# Fitting a nanobody to a DUF1636 protein

The surface this nanobody covers is a short helical stretch and its neighboring loops and strands, on a DUF1636 family protein from Roseibium. It mixes hydrophobic side chains with charged ones.

Target sequence: MPVYLHLCSTCDAGRSQEDLMLMQRTFAQARLPRPVTVLTQPCMNVCSEPVTLSLQGQGLATCIFSGVQVEKDIDDLVATVRCWVEAPAGWIDNALACGRLRFCLKARVPALPEAR

Starting nanobody: QVQLQESGGGLVQAGGSLRLSCAASGNISSLDAVGWYRQAPGKERELVASIFSDGGTIYADSVKGRFTISRDNAKNTVYLQMNSLKPEDTAVYYCAAIDLSLSSGFVRDDSDYNYWGQGTQVTVSS

In silico complex, binder last:
């Protein structure tokens, strides 16, 4: 099952297209346990600290990060997504590998309960 | 263990400038972030600016364009240049720092900062 990285399309830090392409290339080669699809989406109401992105996947907590500097933080972003897909239900308790993204988490919503 | 000491506070007229200094007793380059918080009487403490180990900076919306944070690793000191000061900038300003190796979670708020200075008063008169 793929997971989704949503880059905010209305957070115009002047490099949104370059950021998208960098993320798509990087995650295509990152060898993560699940396929990652990088998309854009409109405003997530956290545009005061660009760049904003969200992590969303079935069975995983939904996370919103802001203040991400995509080019500078790309390695920490890969590490964060790895931690996220590997954490139980996508809830990262141990964020040591996340580096600068440890300053960027704005919101987290637990994964939906599984149907019995 | 890092100790932080602020200096440079004082009384200034609106429109004026001040430069705050935060001197560290330990190696400031080993800290993941160093920043400034301020607290006005009767208000909650708020982030003013932070500088990260990679040189990146963030600022509160209320100070963007007027305040500049910088770091001098050789002097083991972080500075806050405050220009175009307003009476609402009146507060005690605290230097604070975080060493992420001392915890494993995400940084949520000022409670996650490991080291704090004693504070320096900034008063802006109209």
């Amino acid at each position: 099952m793929p997971v989704y990285l949503h880059l905010c399309s209305t957070c115009d830090a002047g490099r949104s297209q370059e950021d998208l392409m960098l993320m798509q290339r990087t995650f295509a080669q990152a060898r993560l346990p699940r396929p990652v699809t990088v998309l854009t989406q409109p405003c997530m109401n956290v545009c005061s600290e660009p760049v904003t992105l969200s992590l969303q996947g079935q069975g995983l907590a939904t996370c919103i990060f802001s203040g991400v500097q995509v080019e500078k933080d790309i390695d920490d972003l890969v590490a964060t997504v790895r931690c996220w897909v590997e954490a139980p239900a996508g809830w990262i308790d141990n964020a040591l590998a996340c580096g600068r993204l440890r300053f960027c988490l704005k919101a987290r919503v637990p994964a939906l309960p599984e149907a019995r | 263990q890092v100790q932080l000491q602020e200096s440079g506070g004082g009384l200034v007229q609106a429109g004026g400038s001040l430069r705050l200094s935060c001197a560290a007793s330990g190696n400031i380059s080993s800290l993941d972030a160093v920043g400034w918080y301020r607290q006005a009487p009767g208000k909650e403490r708020e982030l003013v600016a932070s500088i990260f180990s990679d040189g990146g900076t963030i600022y509160a919306d209320s100070v963007k364009g007027r305040f500049t944070i910088s770091r001098d690793n050789a002097k083991n000191t972080v500075y806050l240049q405050m220009n175009s000061l307003k009476p609402e900038d009146t507060a005690v300003y605290y230097c604070a720092a975080i060493d992420l190796s001392l915890s494993s979670g995400f940084v949520r708020d000022d409670s996650d900062y490991n080291y704090w200075g004693q504070g320096t008063q900034v008063t802006v008169s109209s």

At the start, residues from all three of the binder's CDR loops gather around the target's F103, while CDR3 also hydrogen-bonds to the target's R102 and A95. Numbering runs sequentially along each chain, without an antibody scheme.

All structures and changes in binding here are computed, and none has been measured. A script picks the substitutions, always in the binder, and each variant is built on and compared with the incumbent, the best design so far.

1. What do F52D and F106I do together? The binder's F52 rests against the target's F103, and its F106 sits among the target's F65, I92, A95, C98, L101, R102 and L105. Prediction: the variant ranks far lower, with no reliable placement on the target. Removing both rings probably costs hydrophobic contact, though their separate effects are unknown.

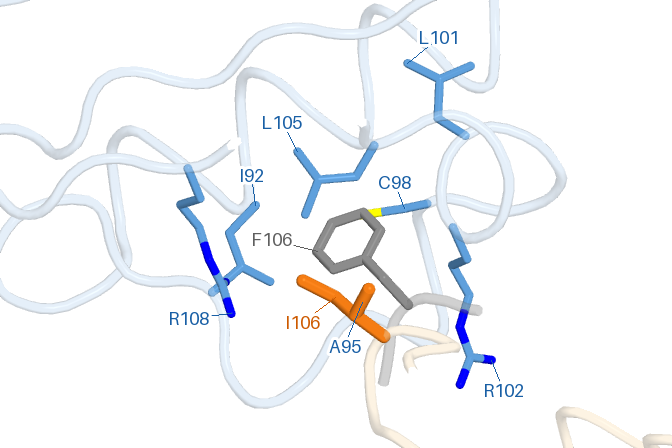
F106I near the target's I92, L101 and L105, with the old side chain gray, the new one orange and target residues blue. Each close-up shows one of several predicted models, with close polar atoms joined by dashes; only those that persist from model to model count as bonds in the text.

2. How about F52L and F106I with G105F? Besides the same two rings, this replaces a glycine whose backbone hydrogen-bonds to the target's R102. Prediction: the calculation strongly disfavors it and finds no convincing complex. Both ring positions stay hydrophobic, so shape may matter, but the added bulk at binder position 105 could also be responsible.

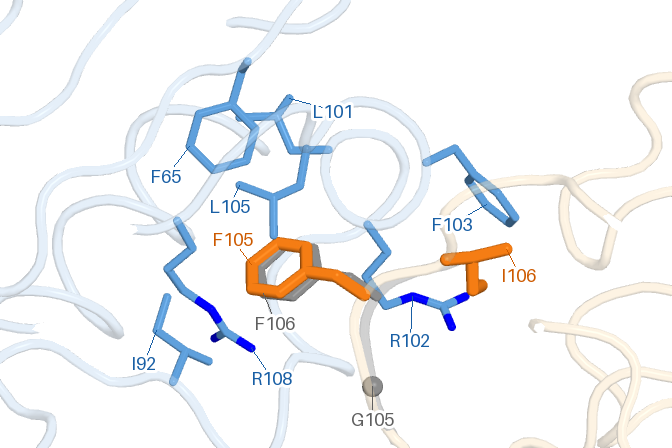
G105F and F106I beside the target's L101, R102 and L105.

3. What happens with I58R, G105K and R108V? The binder's I58 and R108 have no steady target contact, and G105 has its backbone bond to the target's R102. Prediction: the variant ranks higher and becomes the incumbent. R58 forms a salt bridge with the target's E49 and a hydrogen bond to the F103 backbone, though it lies near the similarly charged K106. K105 keeps the backbone bond, and V108 just brushes the target's L105. Elsewhere, the binder's K64 bonds to the target's S48 backbone, while its S103 loses a side-chain bond to R102. The new polar contacts plausibly help, but no substitution can be credited alone.

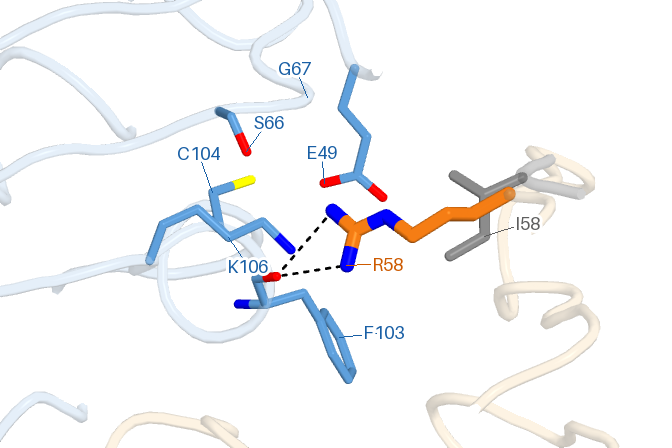
I58R among the target's E49, F103 and K106.

4. How do two tryptophans, K105W and V107W, fare? Both old residues bond through their backbones to the target's R102, and V107 also touches its F103. Prediction: this pair is heavily disfavored, and the model cannot settle on a binding position. Such large rings may push CDR3 out of hydrogen-bonding range.

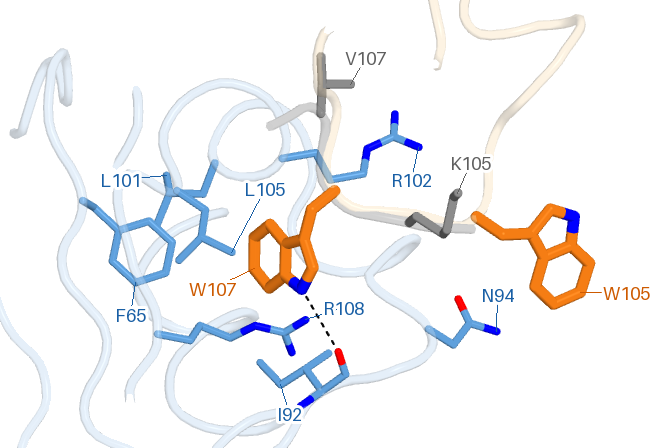
V107W and K105W near the target's I92, R102 and L105.

5. What about leucines, I98L and S103L? The binder's I98 contacts the target's F103, and its S103 makes a backbone bond to the target's R102. Prediction: the variant falls far down the ranking, without a dependable pose. One substitution moves a branch point and the other enlarges a small polar residue, and either might disturb the loop.

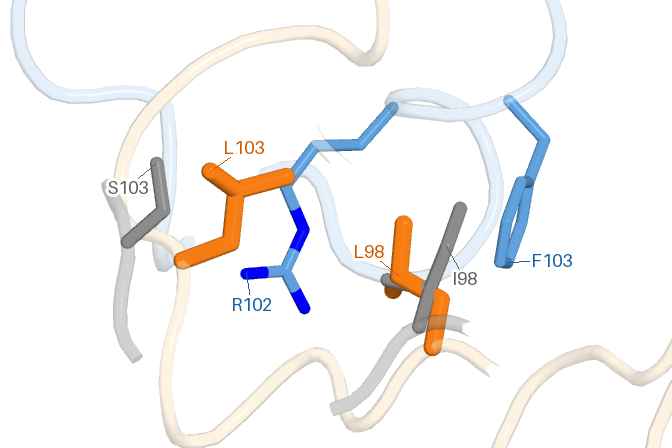
S103L and I98L with the target's R102 and F103.

6. What comes of two methionines, D32M and R58M? The binder's D32 touches the target's F103, while its R58 pairs with E49 and bonds to the F103 backbone. Prediction: the calculation weighs heavily against them, leaving the placement uncertain. Methionine cannot form a salt bridge, a possible cost that cannot be separated from losing D32.

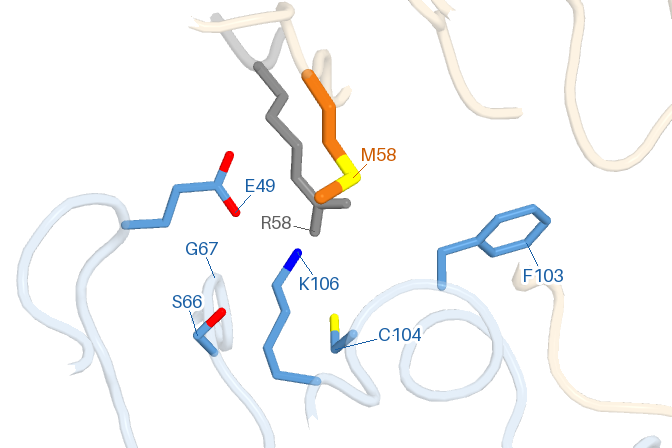
R58M near the target's E49, F103 and K106.

7. What does R58K do alone? The arginine reaches the target's E49 and F103 backbone, close to its K106. Prediction: the ranking is about level, and the incumbent stays. Lysine keeps the E49 salt bridge but gives up both the backbone bond and the proximity to K106. Those changes may cancel, or the positive charge may be what counts.

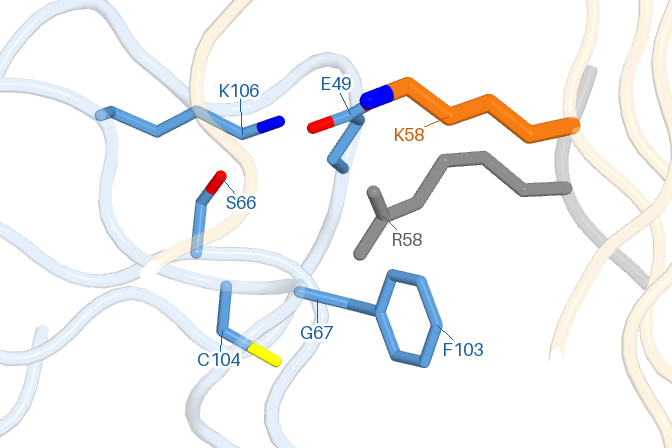
R58K beside the target's E49, F103 and K106.

8. How does a ring fare in L100F? The binder's leucine lies against the target's R102 and F103. Prediction: the variant is strongly disfavored. Phenylalanine touches both residues too, but the binder's D32 loses contact with F103. The larger, flatter side chain may shift its neighbors.

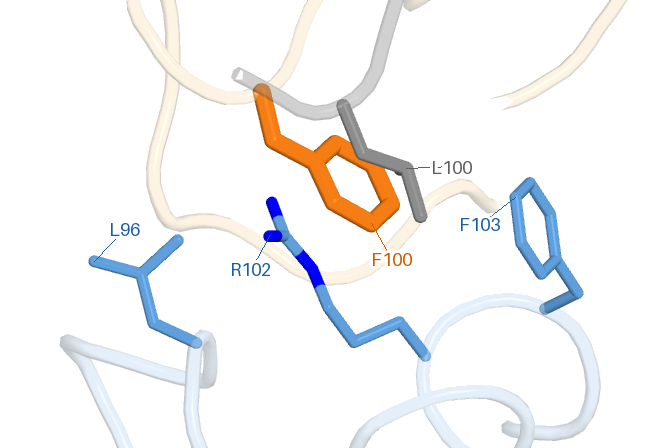
L100F with the target's L96, R102 and F103.

9. What follows from S103D, an acid near an arginine? The binder's serine uses its backbone to bond to the target's R102. Prediction: it ranks much lower, and no trustworthy complex emerges. Although the charges look complementary, the loop may need a small side chain here to hold its shape.

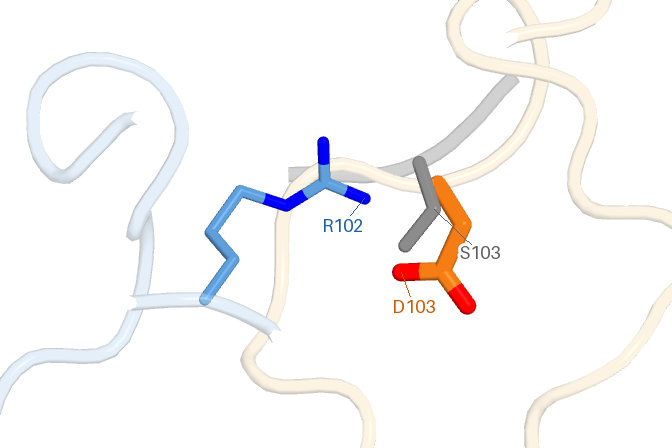
S103D next to the target's R102.

10. And a shorter side chain, L100V? The leucine again starts against the target's R102 and F103. Prediction: the calculation disfavors valine by a wide margin. It reaches R102 but not F103. The binder's D54 also loses a salt bridge to the target's K72, and its F106 loses contact with L101. A poorer fit here seems to loosen the wider interface.

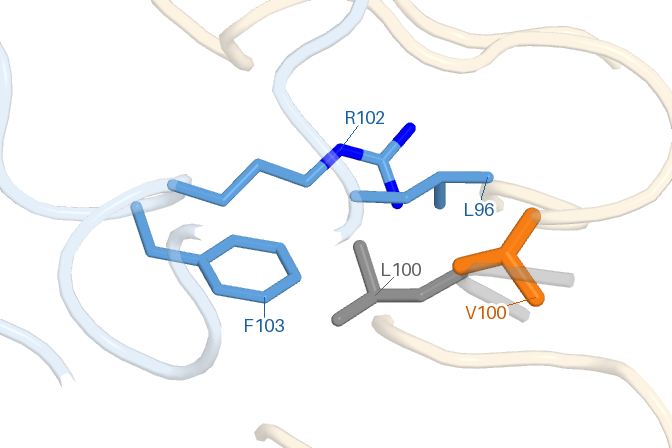
L100V near the target's L96, R102 and F103.

11. What is the effect of F52W with S103Q? The binder's F52 meets the target's F103, and its serine has the backbone bond to R102. Prediction: the pair lands far below the incumbent, with no credible docking. Both side chains grow, so crowding is possible at either site.

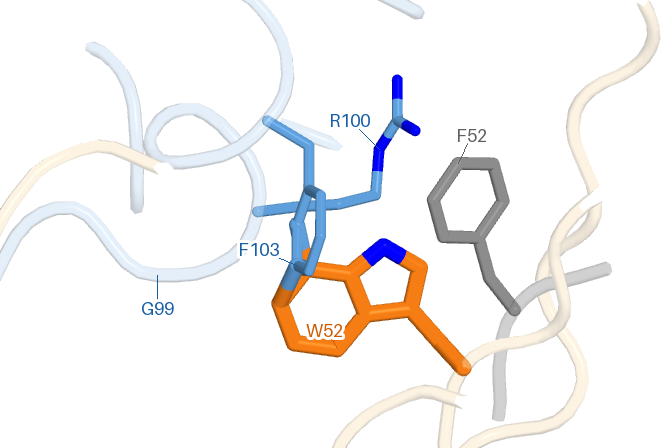
F52W by the target's G99, R100 and F103.

12. Where do I98P, L100Y and V107I lead? All three old residues touch the target's F103, and L100 and V107 also engage its R102. Prediction: they are sharply disfavored, and the binding geometry is unresolved. Proline constrains the backbone and the other two add bulk, any of which could reshape CDR3.

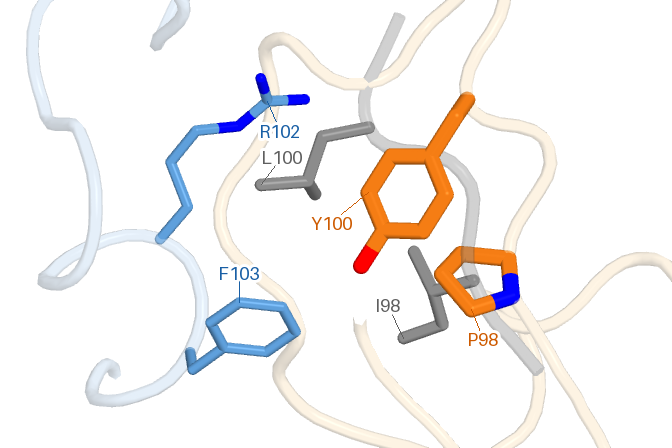
L100Y and I98P, overlaid on the earlier design's pose, with the target's R102 and F103.

13. How does the flexible L100M compare? It replaces the same leucine against the target's R102 and F103. Prediction: it ranks lower, though less drastically than phenylalanine or valine. Methionine keeps both contacts, so they do not explain the drop. Taken together, these variants suggest that leucine's particular size and branching suit the site.

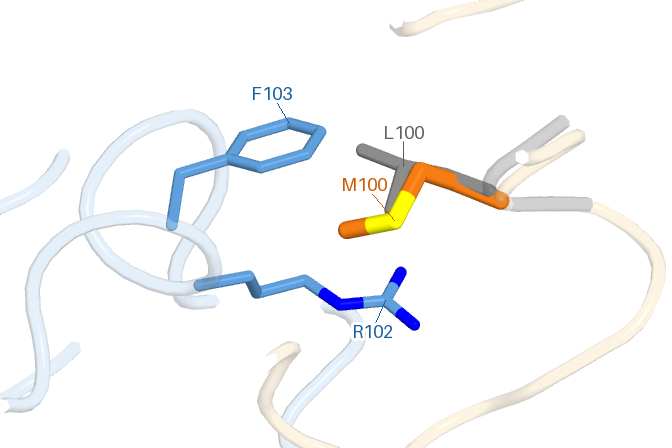
L100M against the target's R102 and F103.

14. What does trimming one carbon with I98V do? The binder's isoleucine leans on the target's F103. Prediction: valine is favored and joins the incumbent. It still touches F103, so the contacts offer no explanation. It may relieve slight crowding while keeping isoleucine's branching near the backbone.

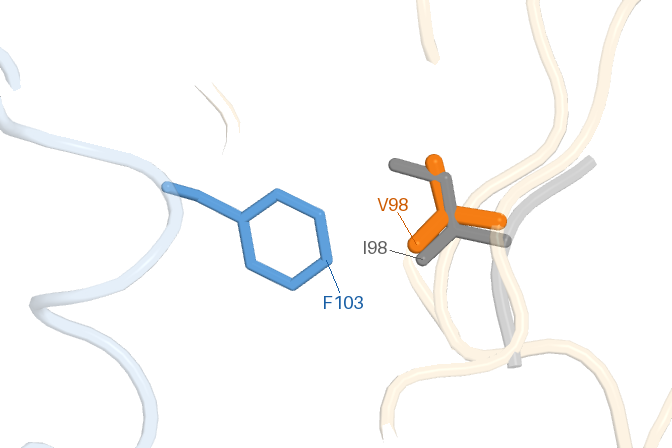
I98V beside the target's F103.

15. What about F52Y with F106V? The binder's F52 contacts the target's F103, and its F106 occupies the hydrophobic patch around I92, L101 and L105. Prediction: the variant ranks far lower and cannot be placed reliably. Valine probably underfills the patch, although tyrosine's hydroxyl could contribute.

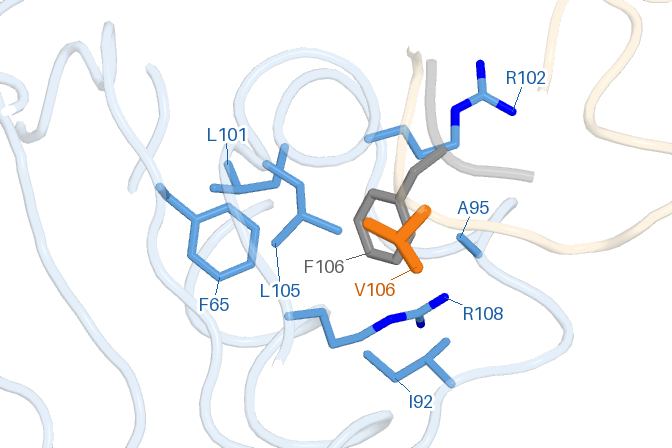
F106V among the target's F65, I92, L101 and L105.

16. How does F52Y fare with L100M and F106L? The old residues contact the target's F103, its R102 and F103, and its hydrophobic patch, respectively. Prediction: the calculation strongly disfavors the trio and gives no firm pose. L100M was already costly alone, and leucine may be a poor substitute for a ring in the patch.

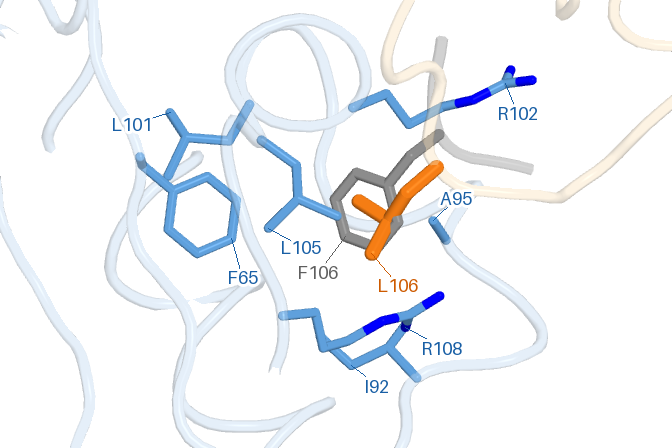
F106L near the target's F65, I92, L101 and L105.

17. What happens with D54V and F106R? The binder's D54 forms a salt bridge with the target's K72, and its F106 sits in the hydrophobic patch. Prediction: this ranks well below the incumbent, with no convincing arrangement of the chains. Losing an ion pair could hurt, as could placing a positive charge among hydrophobic residues near the target's R102.

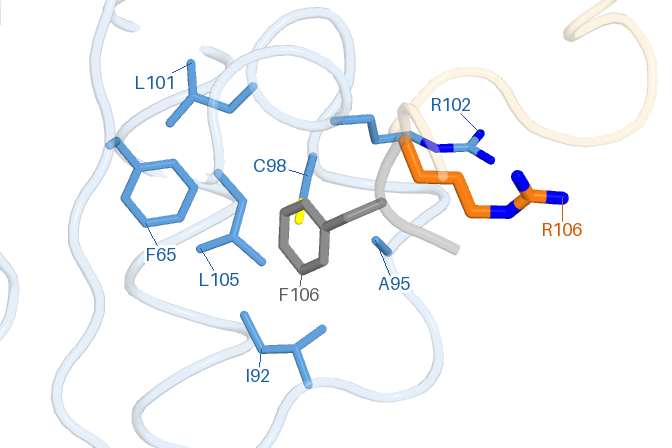
F106R, overlaid on the earlier design's pose, with the target's I92, L101, R102 and L105.

18. What do G56D and S104N bring? The binder's G56 has no steady contact, while its S104 touches the target's N94 and L96 and bonds backbone to backbone with A95. Prediction: the pair is favored and becomes the incumbent. D56 hydrogen-bonds to the target's Q69 and forms a salt bridge with its R100, and N104 keeps serine's contacts. The binder's R58 loses its E49 salt bridge, now resting against the target's F103 and near the positive R100. The aspartate's new bonds are a plausible source of the gain, but neither substitution is tested alone.

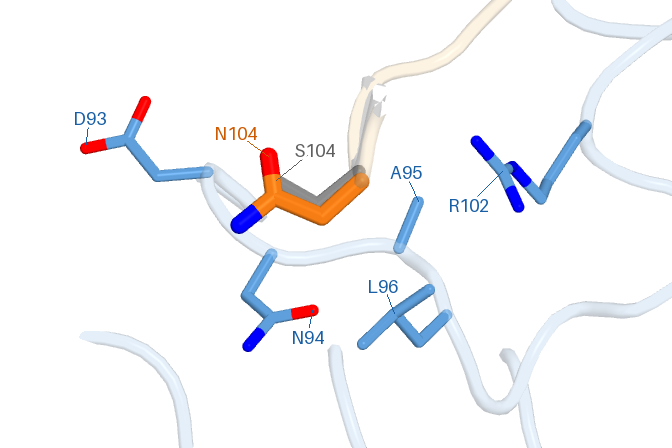
S104N alongside the target's N94, A95 and L96.

The best design overall carries G56D, I58R, I98V, S104N, G105K and R108V. It ranks far higher than the start in predicted binding, with a confidently modelled interface.

Final nanobody: QVQLQESGGGLVQAGGSLRLSCAASGNISSLDAVGWYRQAPGKERELVASIFSDGDTRYADSVKGRFTISRDNAKNTVYLQMNSLKPEDTAVYYCAAVDLSLSNKFVVDDSDYNYWGQGTQVTVSS

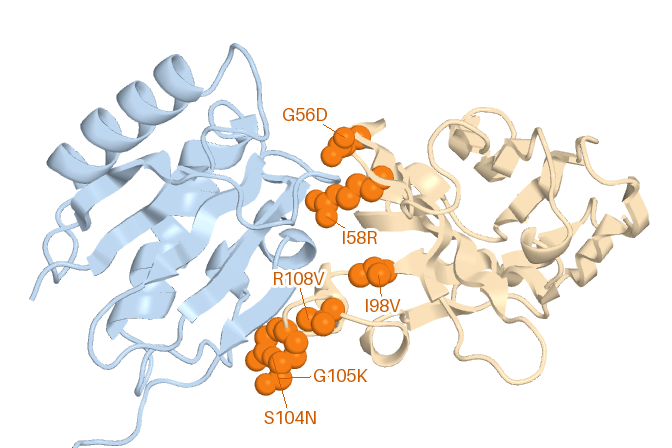
The final complex, with the target pale blue, the binder pale orange and side chains that differ from the start as orange spheres.

So what does this target want? The predictions favor a close-fitting, largely hydrophobic rim around its F103, made by the binder's D32, A33, F52, V98, L100 and V107. Leucine beats every alternative tried at 100, and valine beats isoleucine at 98. The binder's F106 covers the target's hydrophobic patch. Every variant replacing it or F52 ranks far lower, although neither is changed alone.

The favored designs also keep CDR3's backbone bonds to the target's R102 and A95, with a small serine at binder position 103. Around this core, they place acidic D54 and D56 opposite the target's K72 and R100, and a positive residue at 58, whose E49 salt bridge does not persist. The calculation argues against removing the two rings, adding bulk at binder positions 100 and 103, and putting tryptophans together at 105 and 107.